DUF6455 domain-containing protein: redesigning a helical binder one step at a time

The target is a DUF6455 domain-containing protein from Hyphomicrobiales, and the binder is a small helical protein.

Target sequence: MPNSRLLWATKEELSQRYALMDQMMEAQGVDVLAAIRVDGGLAFIEARAKCRYCQHAGVCRRWLLGDGGRRAADFCPNVAFFRSCPRLDS

Starting binder sequence: DELIEEMFLAVINSVRLIARADISPKEMRSKMRAHYDFYVGLVEGVDEFSPRAERLMRRAKRVIRRAIRKFKRRYRGQDPELEELLDAFENFL

Predicted structure:
């Protein structure tokens, strides 16, 4: 594994993790435009970071594909943030 | 387009907030890494920007560059990894 100089994320790494977060937000019914504004944007940016470094991406991908054996709250570090966000109208 | 514009505004507002914060070098490193990853993903993840998004991107560059200069002075000699991150972020801009 390369050293600390490769801490600068690649486009591919960011895209993969941010896509998971986007899909989770959609699954949770979150109003993304409103979520981006929480705490002046800091909350959303920190949520991106939590997803970037999340150790449960495999569980997350399986859950998004329909694995009904777990709840999002069991693995996702951002569930509390998603629950605090405005919802899309039903 | 509206989402991209809001993301640049989020970076602008968030960087301004943390620039005013009194936080440890370790916490600043964590926050600046989050912002670096977010900004890189935004800039490199979009093929084409609307005129408004381009203006917001230019504003974000100015705000971030100014904040980085402030952080380099504030945290000088305190956290080599933070200093390295600030240089990388500045070079990306």
């Amino acid at each position: 594994m390369p050293n600390s100089r490769l801490l600068w994320a690649t486009k591919e790494e960011l895209s993969q993790r941010y896509a998971l977060m986007d899909q989770m937000m959609e699954a949770q019914g979150v109003d993304v435009l409103a979520a981006i504004r929480v705490d002046g944007g800091l909350a959303f940016i920190e949520a991106r970071a939590k997803c970037r470094y999340c150790q449960h991406a495999g569980v997350c991908r399986r859950w998004l594909l329909g694995d009904g054996g777990r709840r999002a709250a069991d693995f996702c570090p951002n569930v509390a943030f998603f629950r605090s966000c405005p919802r899309l109208d039903s | 387009d509206e989402l991209i514009e809001e993301m640049f505004l989020a970076v602008i507002n968030s960087v301004r907030l943390i620039a005013r914060a009194d936080i440890s070098p370790k916490e600043m490193r964590s926050k600046m890494r989050a912002h670096y990853d977010f900004y890189v993903g935004l800039v490199e993840g979009v093929d084409e920007f609307s005129p408004r998004a381009e203006r917001l991107m230019r504003r974000a560059k100015r705000v971030i560059r100014r904040a980085i200069r402030k952080f380099k002075r504030r945290y000088r000699g305190q956290d080599p990894e933070l200093e390295e991150l600030l240089d990388a972020f500045e070079n990306f801009l």

Everything here is computed rather than measured: the structures come from a prediction model, and its interface score, not a laboratory assay, decides whether a change counts as better, worse or neutral.

The first step changes phenylalanine 38 to glutamate. This residue sits on the binder's second helix, where its ring packs against the target's Phe44, Ile45 and Arg48. If the change were made, binding would probably be compromised. Glu38 gains salt bridges with the target's Arg48 and Arg52, but contact with Phe44 and Ile45 is gone, and the binder's Tyr36 no longer packs on the target's Trp8. The likely reason is that a charged side chain cannot replace an aromatic one beside greasy neighbors, even with arginines close by.

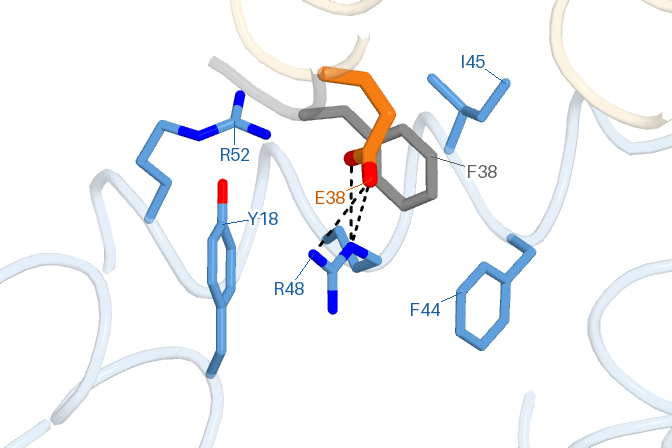
Phenylalanine 38 to glutamate, with the old side chain in gray, the new one in orange and the target's Tyr18, Phe44, Ile45, Arg48 and Arg52 in blue. The close-ups each come from a single predicted structure, whose polar contacts are dashed; the description keeps to bonds found in a majority of the models.

Next, against the same baseline, comes serine 14 to valine. Ser14 is on the first helix, a small polar residue resting on the target's Leu42. The predicted effect on affinity is detrimental. Val14 actually touches more of the target, reaching Gly41, Leu42 and Ile45. Elsewhere, though, binder residue Glu6 loses its packing on Ile36, His35 its packing on Ile45, and Asp37 its salt bridge with Arg52. Perhaps the bulkier side chain gains its own contacts at its neighbors' expense.

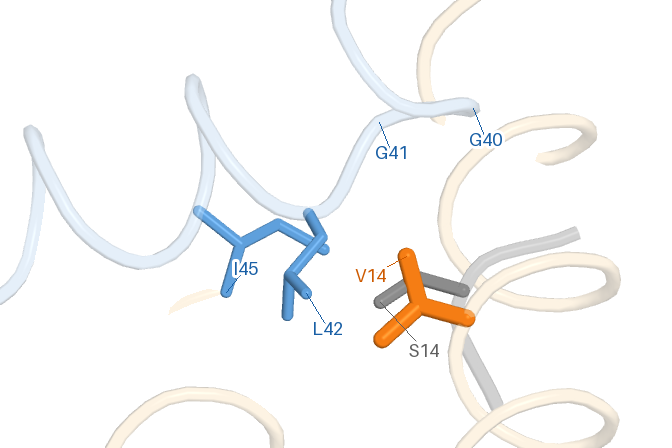
Serine 14 to valine, shown with the target's Gly40, Gly41, Leu42 and Ile45.

The third step is alanine 88 to tyrosine, on the fourth helix. Ala88 has no steady contact with the target. Within the binding region, this change is predicted to have a neutral influence. Tyr88 packs on the target's Pro2, Leu6 and Leu7, and its side chain hydrogen-bonds to the backbone of Pro2. Meanwhile, the binder's Tyr36 loses its packing on Trp8, which may offset the gain. The baseline stays as it was.

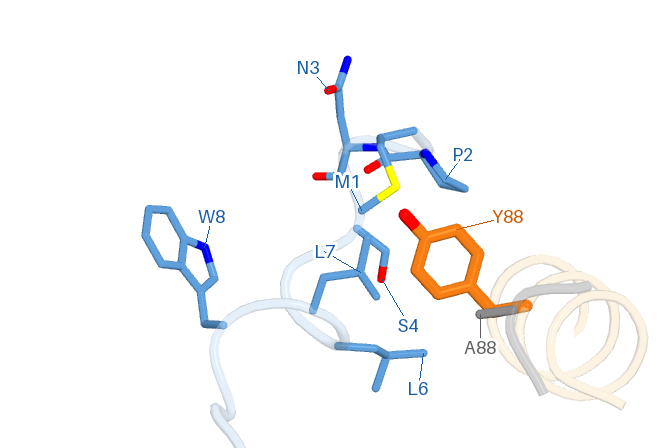
Alanine 88 to tyrosine, shown with the target's residues from Met1 to Ser4 and from Leu6 to Trp8.

Isoleucine 18 to methionine returns to the first helix, where Ile18 packs on the target's Leu42. Assessed by the model, the changed binder is predicted to perform like the baseline. Met18 makes no steady contact with the target, and the salt bridge between the binder's Asp37 and the target's Arg52 also disappears. Since the prediction hardly moves, the contact with Leu42 probably contributes little from this position.

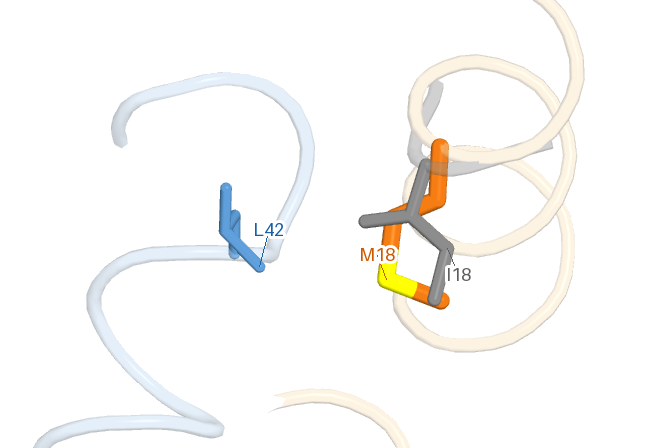
Isoleucine 18 to methionine, shown with the target's Leu42.

Now aspartate 37 to lysine, in the middle of the second helix. Asp37 forms a salt bridge with the target's Arg52 and a hydrogen bond with Tyr53, while its backbone hydrogen-bonds to Tyr18. For this target, the change is predicted to be strongly unfavorable. The whole binder shifts in its modelled pose. Lys37 packs on Tyr53, and its backbone hydrogen-bonds to Arg52, but the salt bridge is gone. Reversing the charge puts a positive side chain near a positive arginine, a plausible source of the trouble.

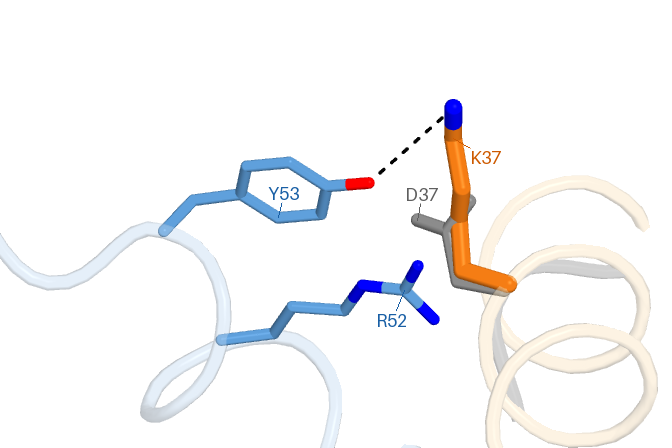
Aspartate 37 to lysine, with the old binder laid onto the new pose and the target's Arg52 and Tyr53 drawn.

Another charge reversal follows, glutamate 84 to lysine on the fourth helix. Glu84 makes only slight contact with the target's Arg5. If this change were made, binding would probably be untouched. Lys84 makes an equally slight contact, now with Leu7. With so little contact on either side of the swap, the charge here seems to matter little.

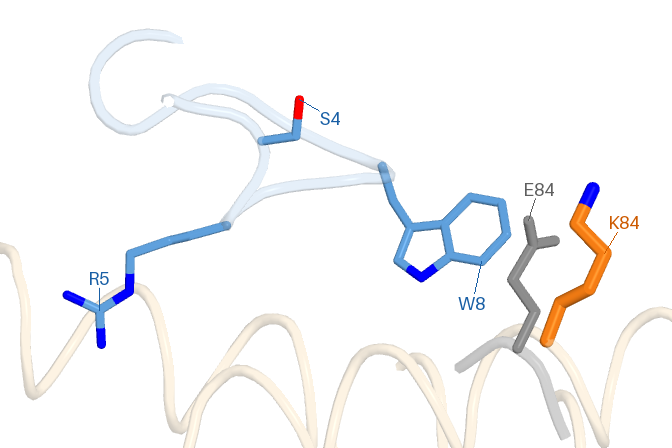
Glutamate 84 to lysine, shown with the target's Ser4, Arg5 and Trp8.

The next step makes two changes together: leucine 3 to glutamate on the first helix and methionine 57 to leucine on the third. Leu3 packs on the target's Leu33 and Ile36; Met57 has no steady contact with the target. The predicted effect on affinity is beneficial, and this pair becomes the new baseline. Glu3 keeps only the contact with Leu33, Leu57 still touches nothing steadily, and Asp37 loses its salt bridge with Arg52. The contacts therefore do not explain the gain, and the two changes cannot be told apart.

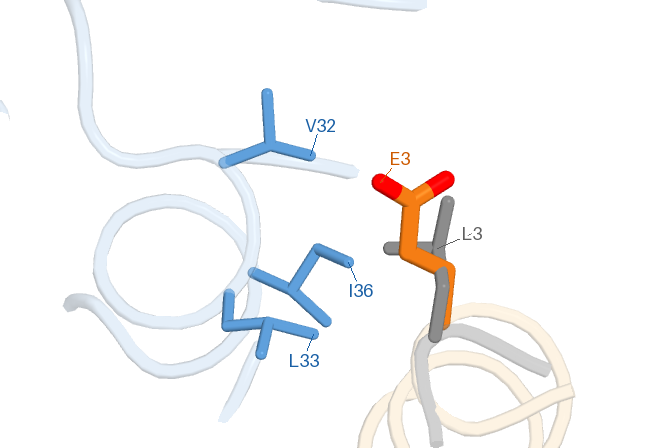
Leucine 3 to glutamate, shown with the target's Val32, Leu33 and Ile36.

On that new baseline, valine 40 is changed to phenylalanine. Val40 lies on the second helix and packs on the target's Leu14. Within the binding region, this change is predicted to favor binding, and it is carried forward. Phe40 packs on the same Leu14, so the list of partners does not grow. A larger, aromatic side chain may simply cover that leucine better.

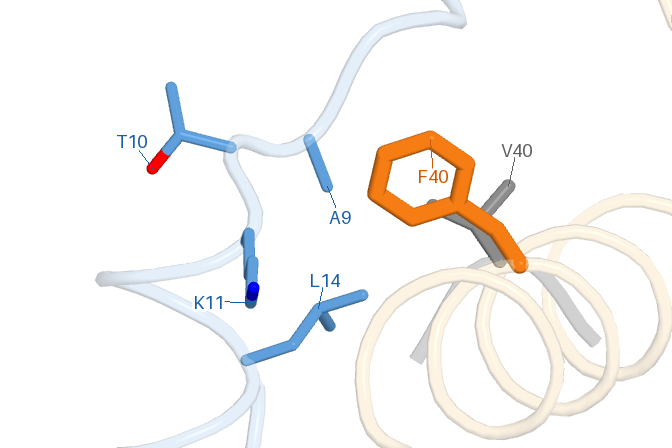
Valine 40 to phenylalanine, shown with the target's Ala9, Thr10, Lys11 and Leu14.

Asparagine 91 to aspartate tests the far end of the fourth helix, where Asn91 has no steady contact with the target. Assessed by the model, the binder is predicted to perform like the baseline. Asp91 makes no steady contact either, so a neutral result is what one would expect from a residue outside the interface.

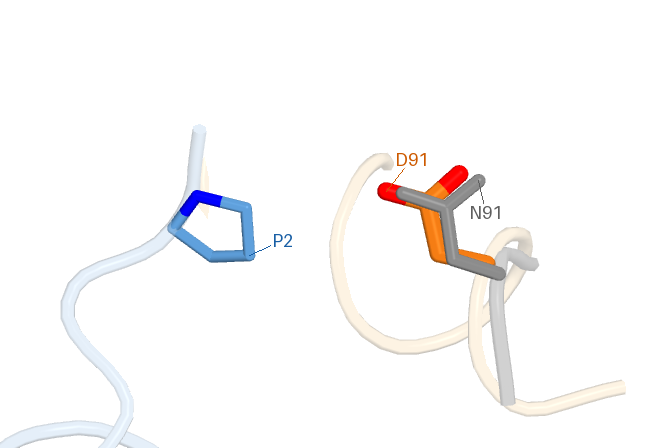
Asparagine 91 to aspartate, shown with the target's Pro2.

Position 37 comes up again, this time as aspartate to glutamate. In the current baseline, Asp37 packs on the target's Leu14 and hydrogen-bonds to Tyr53. Against this target, the change is predicted to have no real effect. Glu37 keeps both contacts, adds packing on Tyr53, and its backbone hydrogen-bonds to Tyr18. The negative charge is preserved, and the extra length appears to be tolerated.

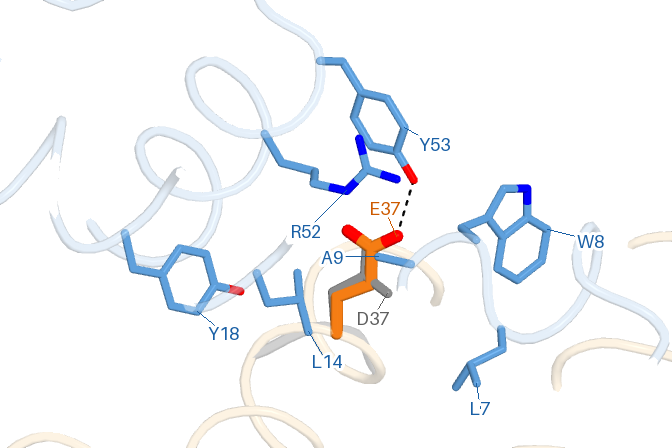
Aspartate 37 to glutamate, shown with the target's Leu7, Trp8, Ala9, Leu14, Tyr18, Arg52 and Tyr53.

Two changes on the first helix come next: glutamate 3 to methionine and methionine 7 to glutamate. Glu3 packs on the target's Val32 and Leu33, and Met7 on Ile36 and Phe44. If both were made, binding would probably be untouched. Met3 adds contact with Ile36, while Glu7 gives up Phe44 but forms a salt bridge with Arg48. Gains and losses may balance, though the pair does not show what either change does alone.

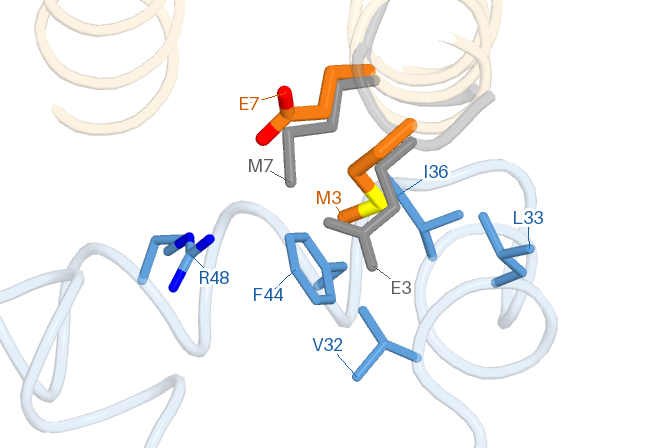
Glutamate 3 to methionine and methionine 7 to glutamate, shown with the target's Val32, Leu33, Ile36, Phe44 and Arg48.

Glutamate 44 to leucine is a change near the end of the second helix. Glu44 packs on the target's Lys11, and its backbone hydrogen-bonds to the same residue. No effect on affinity is predicted. Leu44 keeps both contacts, and the binder's Arg33 gains a hydrogen bond to the backbone of Leu7. Glu44 had no salt bridge with Lys11 to lose, which fits the flat result.

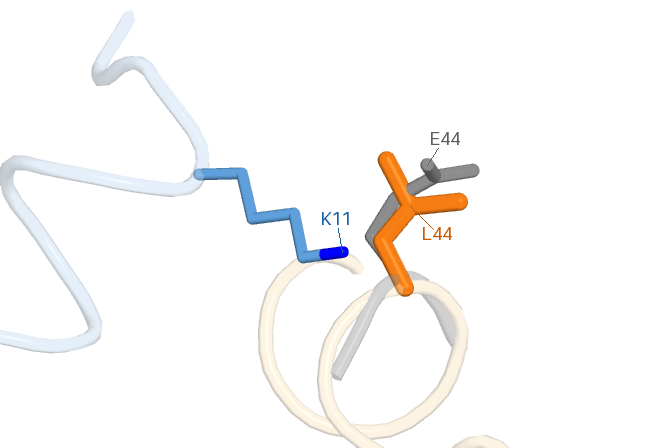
Glutamate 44 to leucine, shown with the target's Lys11.

Arginine 33 to glutamine moves back along the second helix. The side chain of Arg33 hydrogen-bonds to the backbone of the target's Leu6. Within the binding region, this change is predicted to have a neutral influence. Gln33 makes the same type of bond to the backbone of Leu7 instead, and the binder's Arg29 and Glu81 now pack on Leu6. One polar side chain seems to stand in for another.

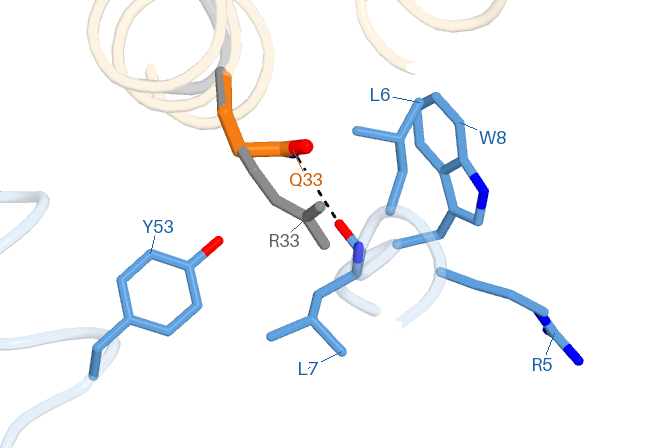
Arginine 33 to glutamine, shown with the target's Arg5, Leu6, Leu7, Trp8 and Tyr53.

Glutamate 2 to methionine is at the start of the first helix, where Glu2 packs on the target's Leu33. Assessed by the model, the binder is predicted to perform like the baseline. Met2 packs on Leu33 too. Losing the charge costs nothing visible, and the greasier side chain finds no new partner.

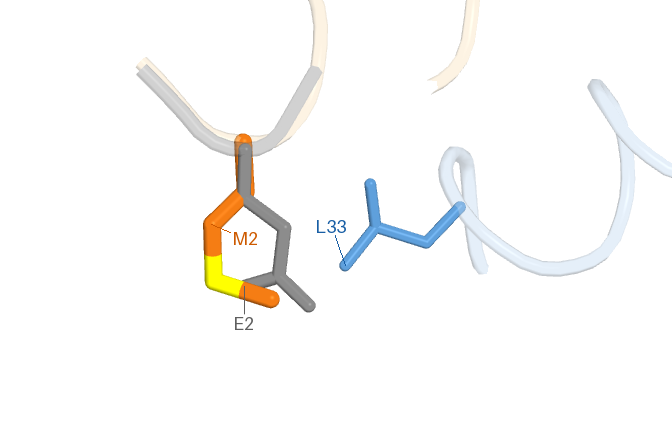
Glutamate 2 to methionine, shown with the target's Leu33.

Arginine 33 to glutamine returns, now paired with phenylalanine 40 to valine. Arg33 hydrogen-bonds to the backbone of Leu6, and Phe40 packs on Leu14. For this target, the pair is predicted to be unfavorable. Gln33 packs on Leu6, and Val40 has no steady contact with the target. Since glutamine 33 alone was predicted neutral, the loss of the large ring at position 40 is the likelier cause.

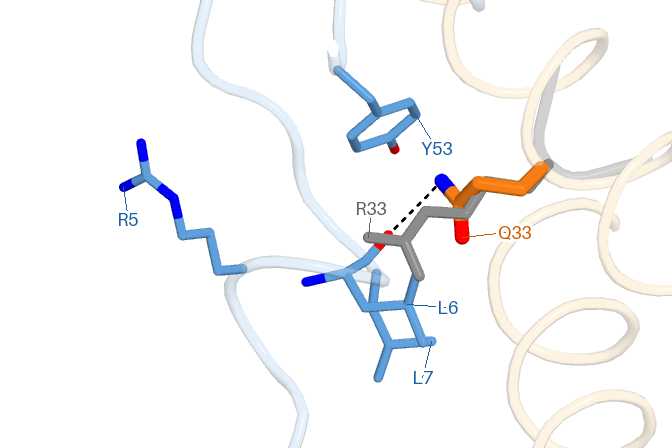
Arginine 33 to glutamine, shown with the target's Arg5, Leu6, Leu7 and Tyr53.

The next pair is on the first helix: alanine 10 to glutamine and serine 14 to isoleucine. Ala10 packs on the target's Gly41; Ser14 packs on Leu42 and shares a backbone-to-backbone hydrogen bond with Gly40. If both were made, binding would probably be badly compromised. The model no longer settles on a placement it trusts, so no new contacts can be read. Both side chains are larger than those they replace, and crowding near the glycines is a reasonable suspicion, but the blame cannot be divided.

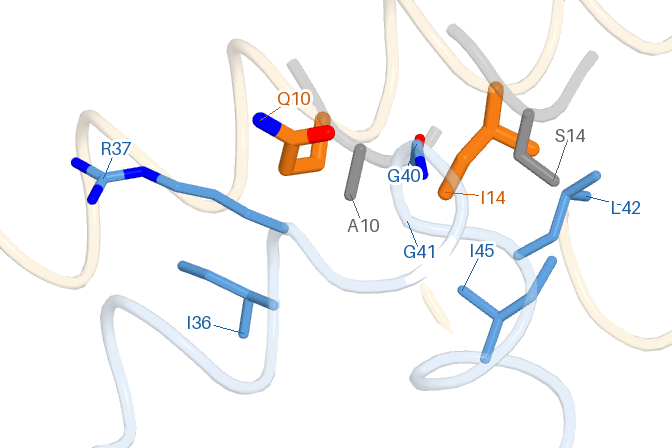
Serine 14 to isoleucine and alanine 10 to glutamine, shown with the target's Ile36, Arg37, Gly40, Gly41, Leu42 and Ile45.

Position 33 is revisited with arginine to methionine. As before, Arg33 hydrogen-bonds to the backbone of the target's Leu6. The predicted effect on affinity is beneficial, and the change joins the baseline. Met33 gives up that bond and packs on Trp8. Around it, Arg29 packs on Leu6, Glu81 packs on Arg5, and Asp37 exchanges its hydrogen bond with Tyr53 for a salt bridge with Arg52. A nonpolar side chain probably suits the tryptophan better than arginine or glutamine does.

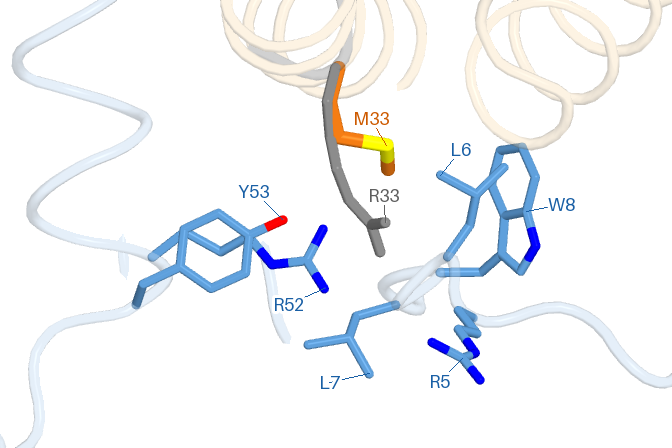
Arginine 33 to methionine, shown with the target's Arg5, Leu6, Leu7, Trp8, Arg52 and Tyr53.

Another pair on the second helix joins tyrosine 36 to valine with phenylalanine 40 to methionine. Tyr36 packs on the target's Trp8, and Phe40 on Lys11 and Leu14. Within the binding region, this pair is predicted to disfavor binding. Val36 makes only slight contact with Leu7. Met40 reaches Trp8 and keeps Leu14 but loses Lys11, and the binder's Met33 comes away from Trp8. Replacing two aromatic rings probably weakens the cover over this patch, though the pair does not show which loss matters more.

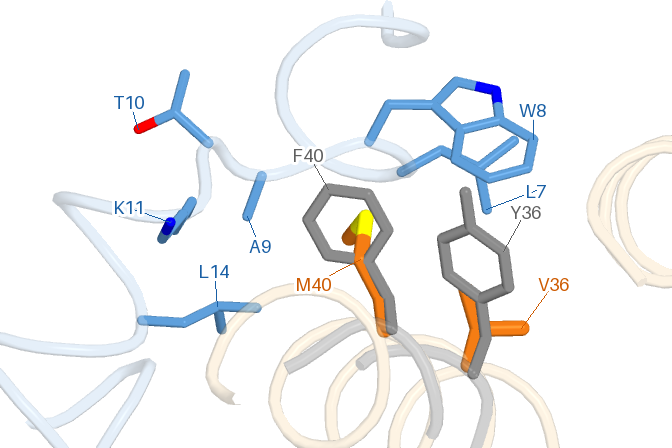
Phenylalanine 40 to methionine and tyrosine 36 to valine, shown with the target's Leu7, Trp8, Ala9, Thr10, Lys11 and Leu14.

The best design overall is therefore the baseline carrying glutamate 3, leucine 57, phenylalanine 40 and methionine 33, and it is predicted to be far better than the starting binder.

Final binder sequence: DEEIEEMFLAVINSVRLIARADISPKEMRSKMMAHYDFYFGLVEGVDEFSPRAERLLRRAKRVIRRAIRKFKRRYRGQDPELEELLDAFENFL

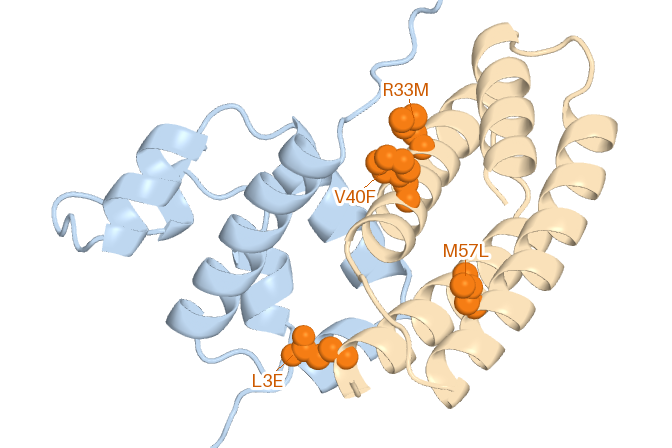
The whole final complex, with the target in pale blue, the binder in pale orange and the side chains that differ from the start as orange spheres.

What does this target want from a binder? The predictions favor a second helix that carries much of the interface with nonpolar and aromatic side chains. Position 38 calls for phenylalanine against the target's Phe44, Ile45 and Arg48; glutamate did worse there despite its new salt bridges. Position 40 favors phenylalanine over valine against Leu14, and position 33 favors methionine, which packs on Trp8, over arginine or glutamine. Tyrosine 36 also covers Trp8 and looks worth keeping, although it was only tested together with a change at position 40.

Among these greasy contacts, position 37 needs a negative charge near Arg52 and Tyr53. Aspartate and glutamate are predicted to serve about equally well, while lysine is strongly disfavored. On the first helix, the predictions favor keeping serine 14 small beside Gly40 and Leu42: valine was worse there, and isoleucine was far worse, though alongside a change at position 10. Glutamate 3 and leucine 57 arrived together, so their separate value remains open.

Single changes tried at positions 2, 18, 44, 84, 88 and 91 made little predicted difference, so these look like places with some freedom. The things to avoid are a positive charge at 37, a charge in place of the ring at 38, and added bulk at 14. A broader lesson is that extra contacts alone do not guarantee a better prediction: valine 14 gained some and did worse, while tyrosine 88 gained some and changed little.